# Side-chain replacements in a minibinder against a bacterial DUF2203 protein

The site on this bacterial DUF2203 domain-containing protein mixes aliphatic helix surfaces with charged side chains and exposed loop backbone. A binder has to cover the nonpolar parts without stranding polar groups away from water, and here a 63-residue helical minibinder faced that problem. All structures and binding effects were computed, and none was tested experimentally.

Target sequence: MLMRQRFTVEEVNELIPTLELIMGELLRHAHSVHRAVLATAARLGCDASSVDATMLLREQPQAEASLRVIEEALSRISQLGGQVKGLDLGLVDFPGELNGQEVLLCWQFGEQKLGFYHLPDEGFAGRKPLPEASGGVRTLH

Starting binder sequence: MTQEEWDRLSEPDRVLVRLAANLEEVLASPGATDRERRIARRNRPFYRVLVAVIGERLRRRRQ

Here is the predicted structure of the unmutated complex.
């Protein structure tokens, strides 16, 4: 991406209602494809890990339309500046900055307010609570 | 996936291919937790099939 925008916590929080609508539709269709894979496996008497594209498209042709909905939703999230990191949990990262350091602000489907970030090279396992100064969720005495 | 195939992918399809690749990396990594491996194994058929459908679509367009 040649044009990168850095987001504040407030800017991402303002996007959350829109992200909820888009990710909700995305996840519904991701679940539909998952069910189609399971249905194909059951119909053919094989393990889900053995289902290939030919089997799926023959047995559950509507899965291709669901893939297109997923693709459109991914494009819309990317246009908002988000980087989708997982379809299972509905994770989206936004480039941001805390105390002069580049970070990824982490939003998960269902969160009404950002609570976490991680360093660009740490991934999900390195998630940290946002500091109170940046509008984080943690409260200290 | 070849560089030529990657260059022909739409941006959202590149996201899906990247997510599938990340899942495979978790399964190959000795540092992944048991929970991460279980989640990856559960989701693997889903991602593998989506990537395969994208590949089939690309092949049909080459006609």
């Amino acid at each position: 991406m040649l044009m990168r925008q850095r987001f504040t916590v407030e800017e991402v929080n303002e996007l959350i209602p829109t992200l909820e609508l888009i990710m909700g539709e995305l996840l519904r269709h991701a679940h539909s494809v998952h069910r189609a894979v399971l249905a194909t496996a059951a119909r053919l008497g094989c393990d889900a890990s053995s289902v290939d594209a030919t089997m799926l498209l023959r047995e559950q042709p509507q899965a291709e339309a669901s893939l297109r909905v997923i693709e459109e939703a991914l494009s819309r999230i990317s246009q908002l500046g988000g980087q989708v990191k997982g379809l299972d949990l509905g994770l989206v990262d936004f480039p941001g900055e805390l105390n002069g350091q580049e970070v990824l602000l982490c939003w998960q489907f269902g969160e009404q307010k950002l609570g976490f970030y991680h360093l660009p090279d740490e991934g999900f396992a390195g998630r940290k609570p946002l500091p109170e100064a940046s509008g984080g969720v943690r409260t200290l005495h | 996936m070849t560089q030529e195939e990657w260059d022909r992918l739409s941006e959202p399809d590149r996201v899906l291919v990247r997510l599938a690749a990340n899942l495979e990396e978790v399964l190959a990594s000795p540092g992944a937790t048991d929970r991460e491996r279980r989640i990856a194994r559960r989701n693997r058929p889903f991602y593998r099939v989506l990537v395969a459908v994208i590949g089939e679509r690309l092949r049909r367009r080459r006609q």

Each design was compared with its parent, the best design up to that point. Replacements are always in the binder, and target residues are identified as such.

## 1. Val49 to Ala

Val49, in the binder's third helix, packed against target Val37, Val51 and Leu56. The Ala mutant was predicted to bind more avidly and became the parent. Alanine only grazed those residues, while binder Asn43 gained a hydrogen bond to target Asp88. The smaller side chain may have let the helix settle more comfortably.

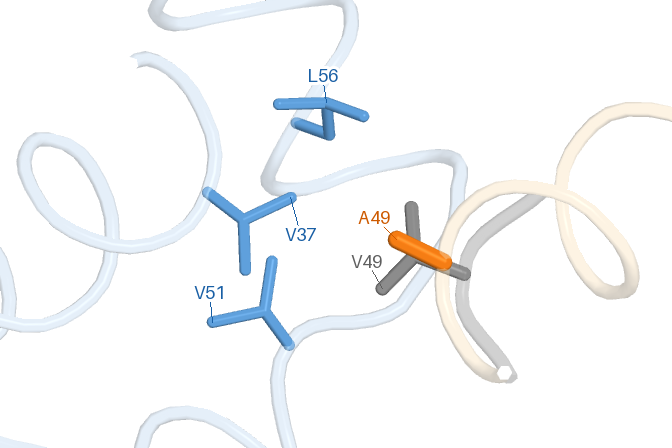
Val49 to Ala beside target Val37, Val51 and Leu56, with the old side chain gray, the new one orange and target residues blue. Dashes in these pictures mark polar contacts in a single prediction; the description keeps to bonds found in a majority of the models.

## 2. Leu19 to Asn, Arg42 to Lys, Phe46 to Glu, Arg57 to Phe

Leu19 lay against target Lys85 and Leu87, and Phe46 against target Ala30, Val33, His34 and Leu87. Arg42 brushed target His34 and Asp88, and Arg57 paired with target Glu71. The computed verdict was strongly detrimental. No reliable binding mode emerged, possibly because two nonpolar contacts turned polar and a salt bridge disappeared.

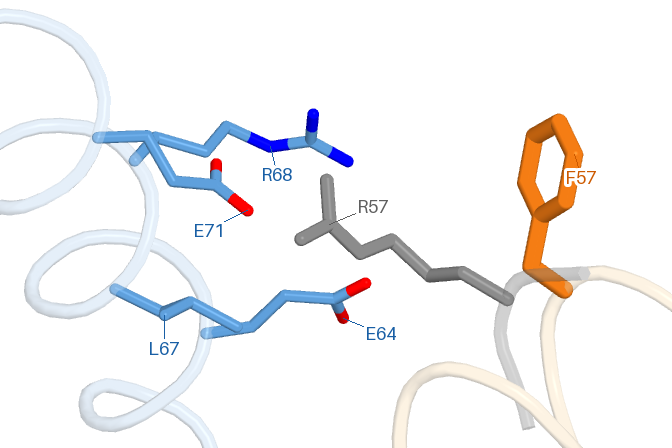
Arg57 to Phe, overlaid on the parent's pose, near target Glu64, Leu67, Arg68 and Glu71.

## 3. Asp13 to Lys

Asp13, in the second helix, rested against target Glu71 despite their shared negative charge. In silico, affinity declined. Lysine found no stable partner, and the binder shifted, losing the contacts of its Pro45 with target Ala48 and Ser49. Charge alone would have suggested a gain, and the contacts left the shift unexplained.

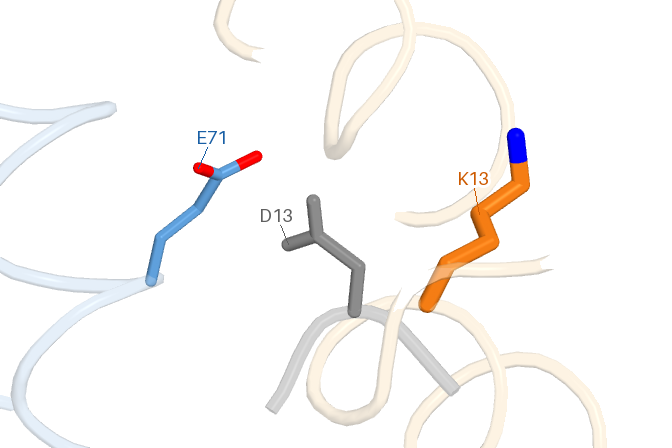
Asp13 to Lys near target Glu71.

## 4. Glu11 to Gln, Leu16 to Ile, Tyr47 to Asn, Arg60 to Ile

Glu11 hydrogen-bonded to target Ser78, Leu16 covered target Ile70 and Leu74, Tyr47 skimmed target Leu87, and Arg60 paired with target Glu64. Together, the replacements seemed to diminish predicted affinity sharply. The binder could not be placed with confidence. Altered packing and the lost salt bridge were both plausible causes.

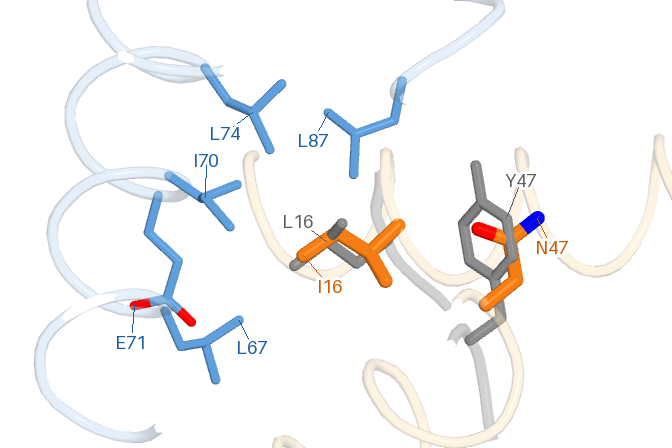
Leu16 to Ile and Tyr47 to Asn, with target Ile70, Leu74 and Leu87.

## 5. Phe46 to Ser, Leu50 to Thr, Arg57 to Glu, Arg60 to Thr

Phe46 and Leu50 both touched target Val33, while Arg57 and Arg60 paired with target Glu71 and Glu64. Upon replacement, the modeled complex formed far less readily. Its arrangement was uncertain. Small hydroxyl side chains probably covered the nonpolar surface poorly, and Glu57 would have faced an acidic patch.

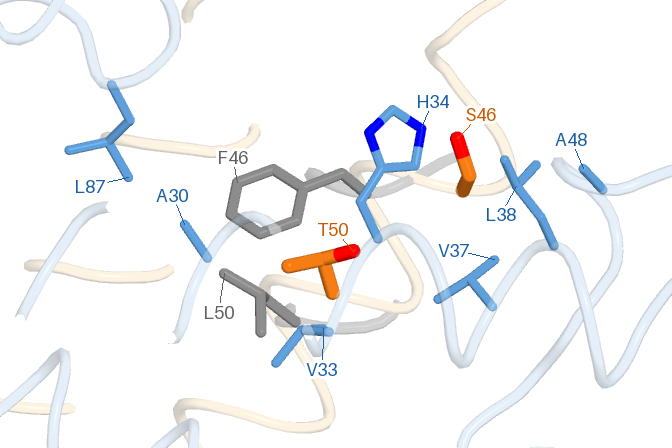
Phe46 to Ser and Leu50 to Thr, overlaid on the parent's pose, near target Ala30, Val33, His34 and Leu87.

## 6. Val15 to Met, Phe46 to Tyr, Arg48 to Ser, Arg57 to Leu

Val15 touched target Leu74, and Arg48 hydrogen-bonded to the backbone of target Ser49. Phe46 sat by target Val33, and Arg57 paired with target Glu71. With these replacements, the binder's hold was expected to loosen greatly. No dependable structure resulted, and blame could not be assigned, although both arginines' polar links were at stake.

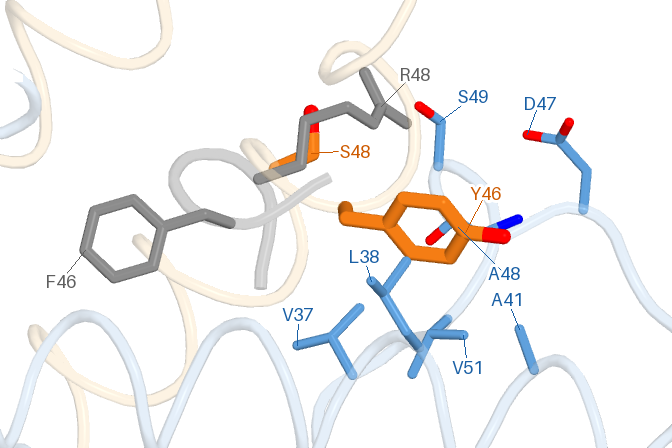
Phe46 to Tyr and Arg48 to Ser, overlaid on the parent's pose, near target Val37, Ala48, Ser49 and Val51.

## 7. Asp13 to Glu, Arg42 to Leu, Pro45 to Met, Arg57 to Ile

Asp13 and Arg57 both met target Glu71, Arg42 brushed target His34 and Asp88, and Pro45 lay on target Ala48 and Ser49. This mutant was predicted to bind much less avidly. Met45 added target Val37 and Ile57 touched target Glu64 and Leu67, but Glu13 and Leu42 had no lasting partners. The new packing apparently could not offset losses that included the salt bridge and binder Asn43's hydrogen bond.

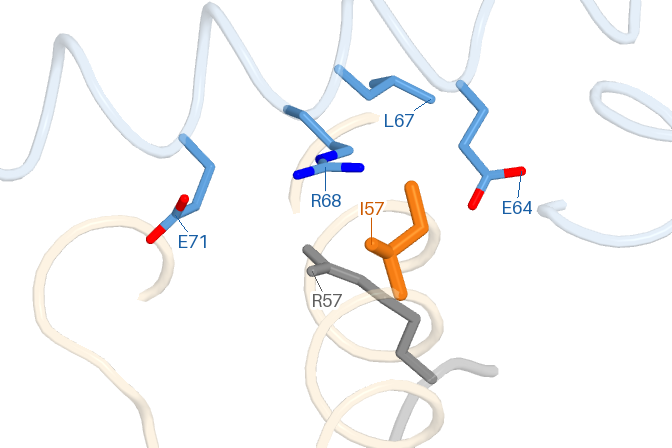
Arg57 to Ile among target Glu64, Leu67, Arg68 and Glu71.

## 8. Ile54 to Tyr

Ile54 made only glancing contact with target Leu67 and Glu71. The replacement was computed to be severely detrimental. Tyrosine lay instead near target Gly86 and Leu87, and the binder moved, pulling its Pro12 and Asp13 off target Glu71. The ring was probably too bulky for this position.

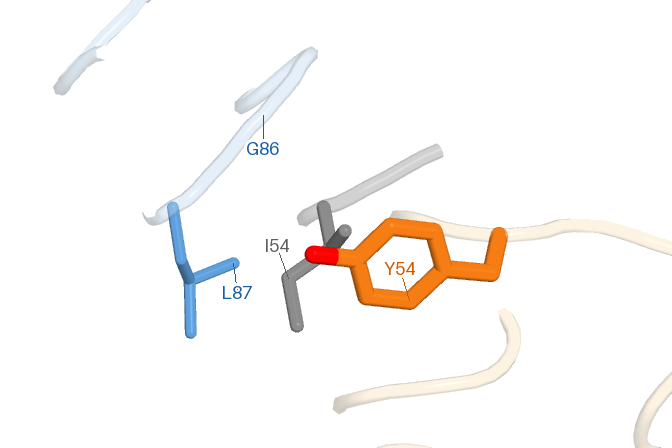
Ile54 to Tyr near target Gly86 and Leu87, with the parent overlaid on the new pose.

## 9. Glu11 to Met, Leu19 to Tyr, Ala49 to Gly, Val53 to Asn

Glu11 bonded to target Ser78, Leu19 touched target Lys85 and Leu87, Ala49 grazed target Val37, and Val53 packed against target Ala53, Leu57 and Leu67. Computed affinity fell steeply. The binder docked differently, with Met11 on target Leu67, Arg68 and Glu71, and Tyr19 and Asn53 hydrogen-bonded to target Asp88 and Asp52, respectively. Losing valine's nonpolar contacts may have helped unseat it.

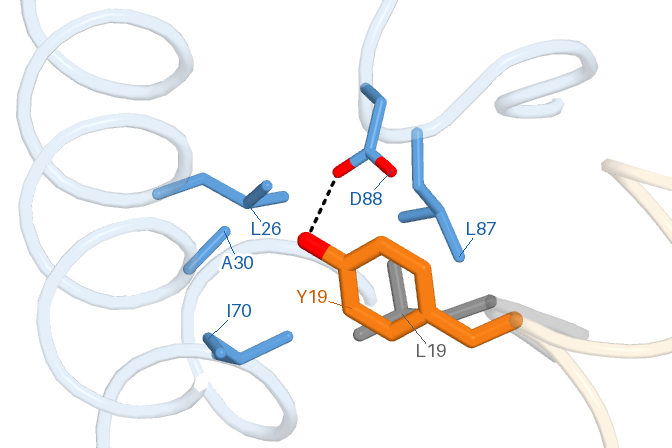
Leu19 to Tyr near target Ala30, Ile70, Leu87 and Asp88, with the parent overlaid on the new pose.

## 10. Glu11 to Arg, Arg48 to Gly, Ala52 to Gly, Arg60 to Gln

Glu11, Arg48 and Arg60 made polar links to target Ser78, Ser49 and Glu64, respectively, and Ala52 touched target Ala53. The combination appeared to reduce modeled affinity. All three links vanished and Gly52 hardly reached the target, although binder Arg57 picked up target Glu64. Two glycines may also have destabilized the helix.

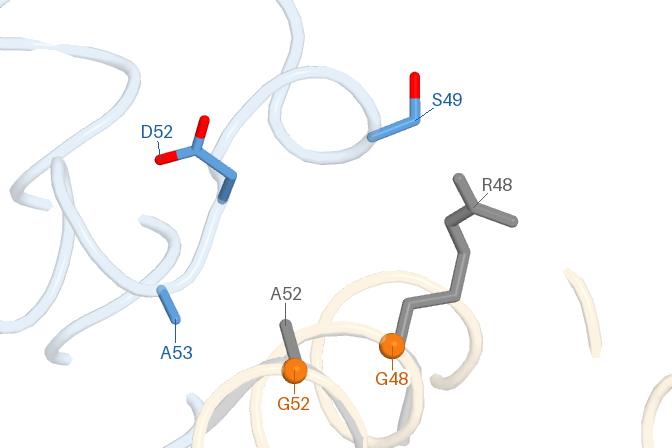
Ala52 to Gly and Arg48 to Gly near target Ser49, Asp52 and Ala53.

## 11. Glu56 to Gln

Glu56 rested on target Ala53. Upon replacement, the modeled complex formed about as readily, and the parent was retained. Glutamine kept that contact and hydrogen-bonded to target Thr54, while binder Asn43 lost its bond to target Asp88. These changes may have canceled out.

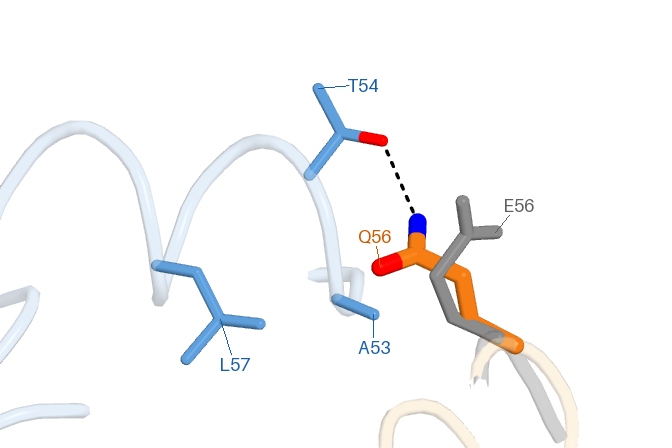
Glu56 to Gln beside target Ala53, Thr54 and Leu57.

## 12. Leu19 to Phe, Phe46 to Leu, Leu50 to Ile, Ala52 to Ser

Leu19 touched target Lys85 and Leu87, Phe46 spanned target Ala30, Val33, His34 and Leu87, Leu50 met target Val33, and Ala52 met target Ala53. With all four replaced, the binder's hold was predicted to tighten, and this design became the parent.

Phe19 spread along the target loop from Val84 to Leu87. Leu46 kept its predecessor's partners except target Ala30, and Ile50 moved to target Leu67. Ser52 touched target Asp52 and hydrogen-bonded to the backbone of target Ala53. Redistributing bulk while preserving nonpolar character probably improved the fit, but no single replacement could be credited.

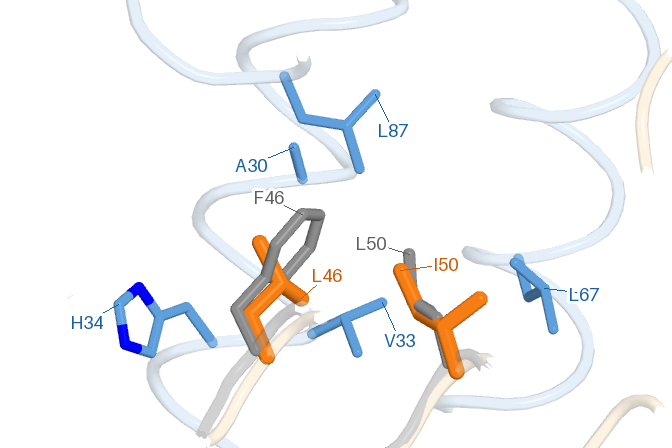
Phe46 to Leu and Leu50 to Ile among target Ala30, Val33, His34, Leu67 and Leu87.

## 13. Val15 to Ile

Val15 lay against target Leu74. The mutant was expected to bind much as the parent did and was not kept. Isoleucine touched the same residue, so its extra carbon apparently added little.

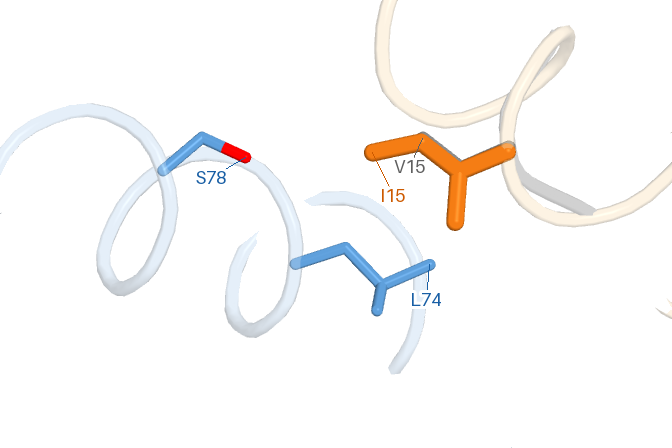
Val15 to Ile near target Leu74 and Ser78.

## 14. Leu16 to Gln

Leu16 now packed against target Leu74 and Leu87. The predicted effect was strongly detrimental. This replacement alone left no credible binding mode, probably because an amide between two leucines would shed water without gaining hydrogen-bond partners.

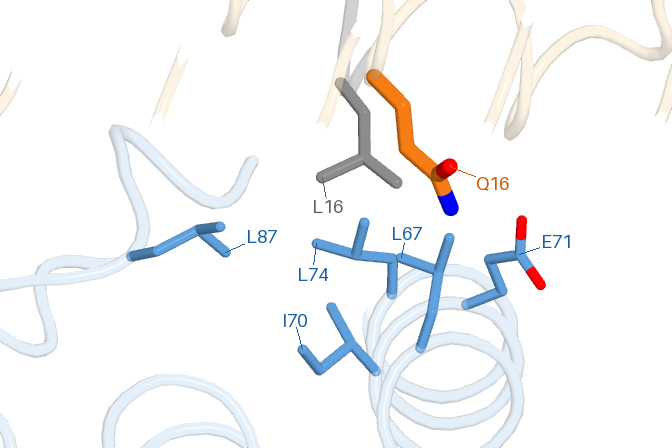
Leu16 to Gln, overlaid on the parent's pose, near target Ile70, Leu74 and Leu87.

## 15. Phe19 to Leu, Ala49 to Ile, Ser52 to Gly, Arg57 to Leu

Phe19 covered the target's Val84 to Leu87 loop, Ala49 touched target Val37, Ser52 bonded to target Ala53, and Arg57 bridged target Glu64 and Glu71. In silico, affinity dropped. Leu19 retained only target Lys85, Gly52 lost the hydrogen bond, and Leu57 gave up both salt bridges. These losses probably outweighed gains such as Ile49's packing on target Asp52 and Leu56 and a salt bridge from binder Arg42 to target Asp88.

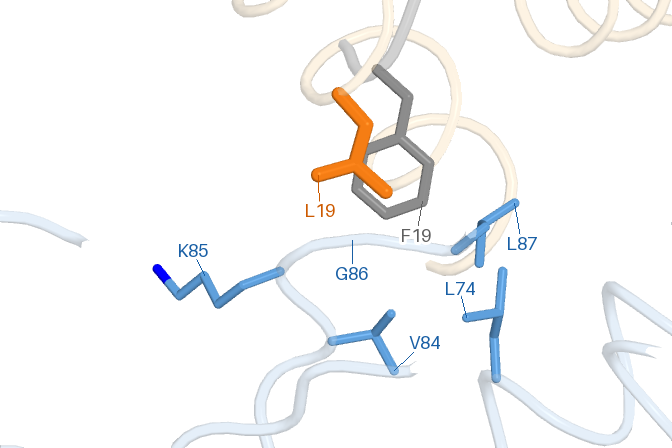
Phe19 to Leu beside target Val84, Lys85, Gly86 and Leu87.

## 16. Glu56 to Met

Glu56 only skimmed target Ala53. Methionine seemed to leave predicted affinity intact and was not carried forward. It packed against target Ala53 and Leu57, but binder Val53 lost the latter, suggesting an even exchange.

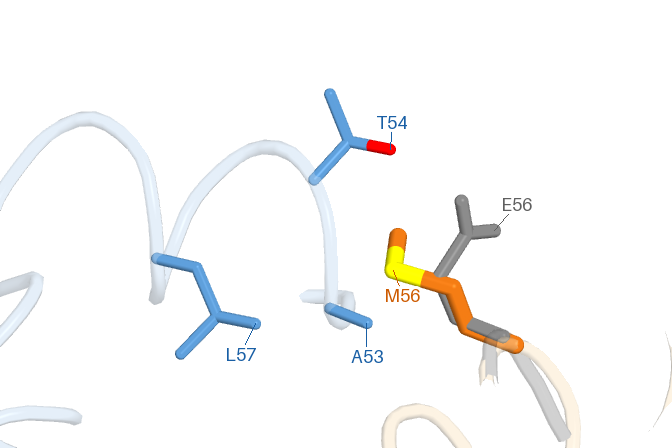
Glu56 to Met beside target Ala53, Thr54 and Leu57.

## 17. Arg48 to Lys

Arg48 touched target Ser49 and hydrogen-bonded to its backbone. With lysine, the complex was computed to form about as readily, so the parent stood. The hydrogen bond persisted, suggesting that either long, basic side chain could supply it.

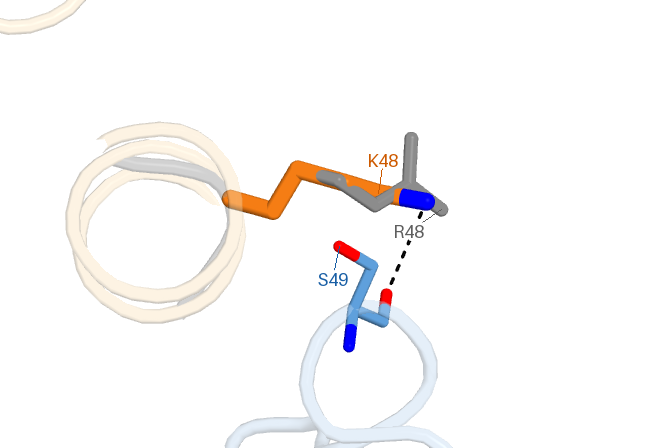
Arg48 to Lys beside target Ser49.

## The resulting binder

Design 12 was the best overall, with a confidently modeled interface and better predicted binding than the start. It carried Leu19 to Phe, Phe46 to Leu, Val49 to Ala, Leu50 to Ile and Ala52 to Ser.

Final sequence: MTQEEWDRLSEPDRVLVRFAANLEEVLASPGATDRERRIARRNRPLYRAIVSVIGERLRRRRQ

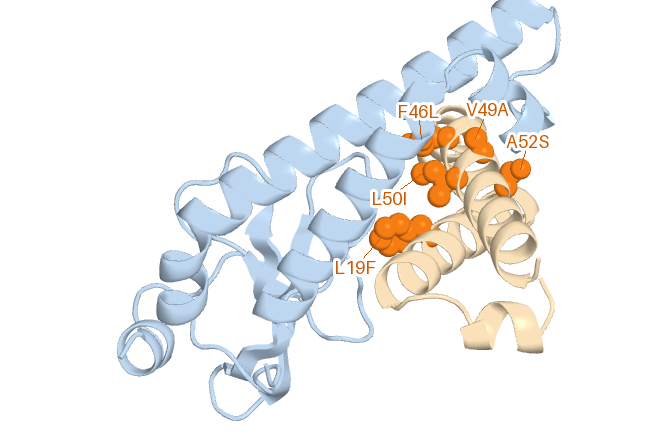
The final complex, with the target pale blue, the binder pale orange and side chains that differ from the start as orange spheres.

## What this target wants

The predictions favor nonpolar coverage from two binder helices. In the second helix, Leu16 against target Leu74 and Leu87 had the clearest support, flanked by Pro12, Val15 and an aromatic ring at position 19. In the third, they favor aliphatic residues at 46, 50 and 53, facing target Val33, Leu87 and Leu67, and a small alanine at 49, facing target Val37.

Around this core, the best model used polar links from Asn43 to target Asp88, from Tyr47, Arg48 and Ser52 to target backbone, and from Arg57 to target Glu64 and Glu71. Every design lacking Arg57 fared worse, though each carried other replacements too. Ile15, Lys48 and either Gln or Met at 56 were tolerated without predicted gain.

The models argue against Gln at 16, Tyr at 54 and Lys at 13, each unfavorable alone. Less directly, they discourage polar side chains at 46, 50 and 53, and glycines in the third helix.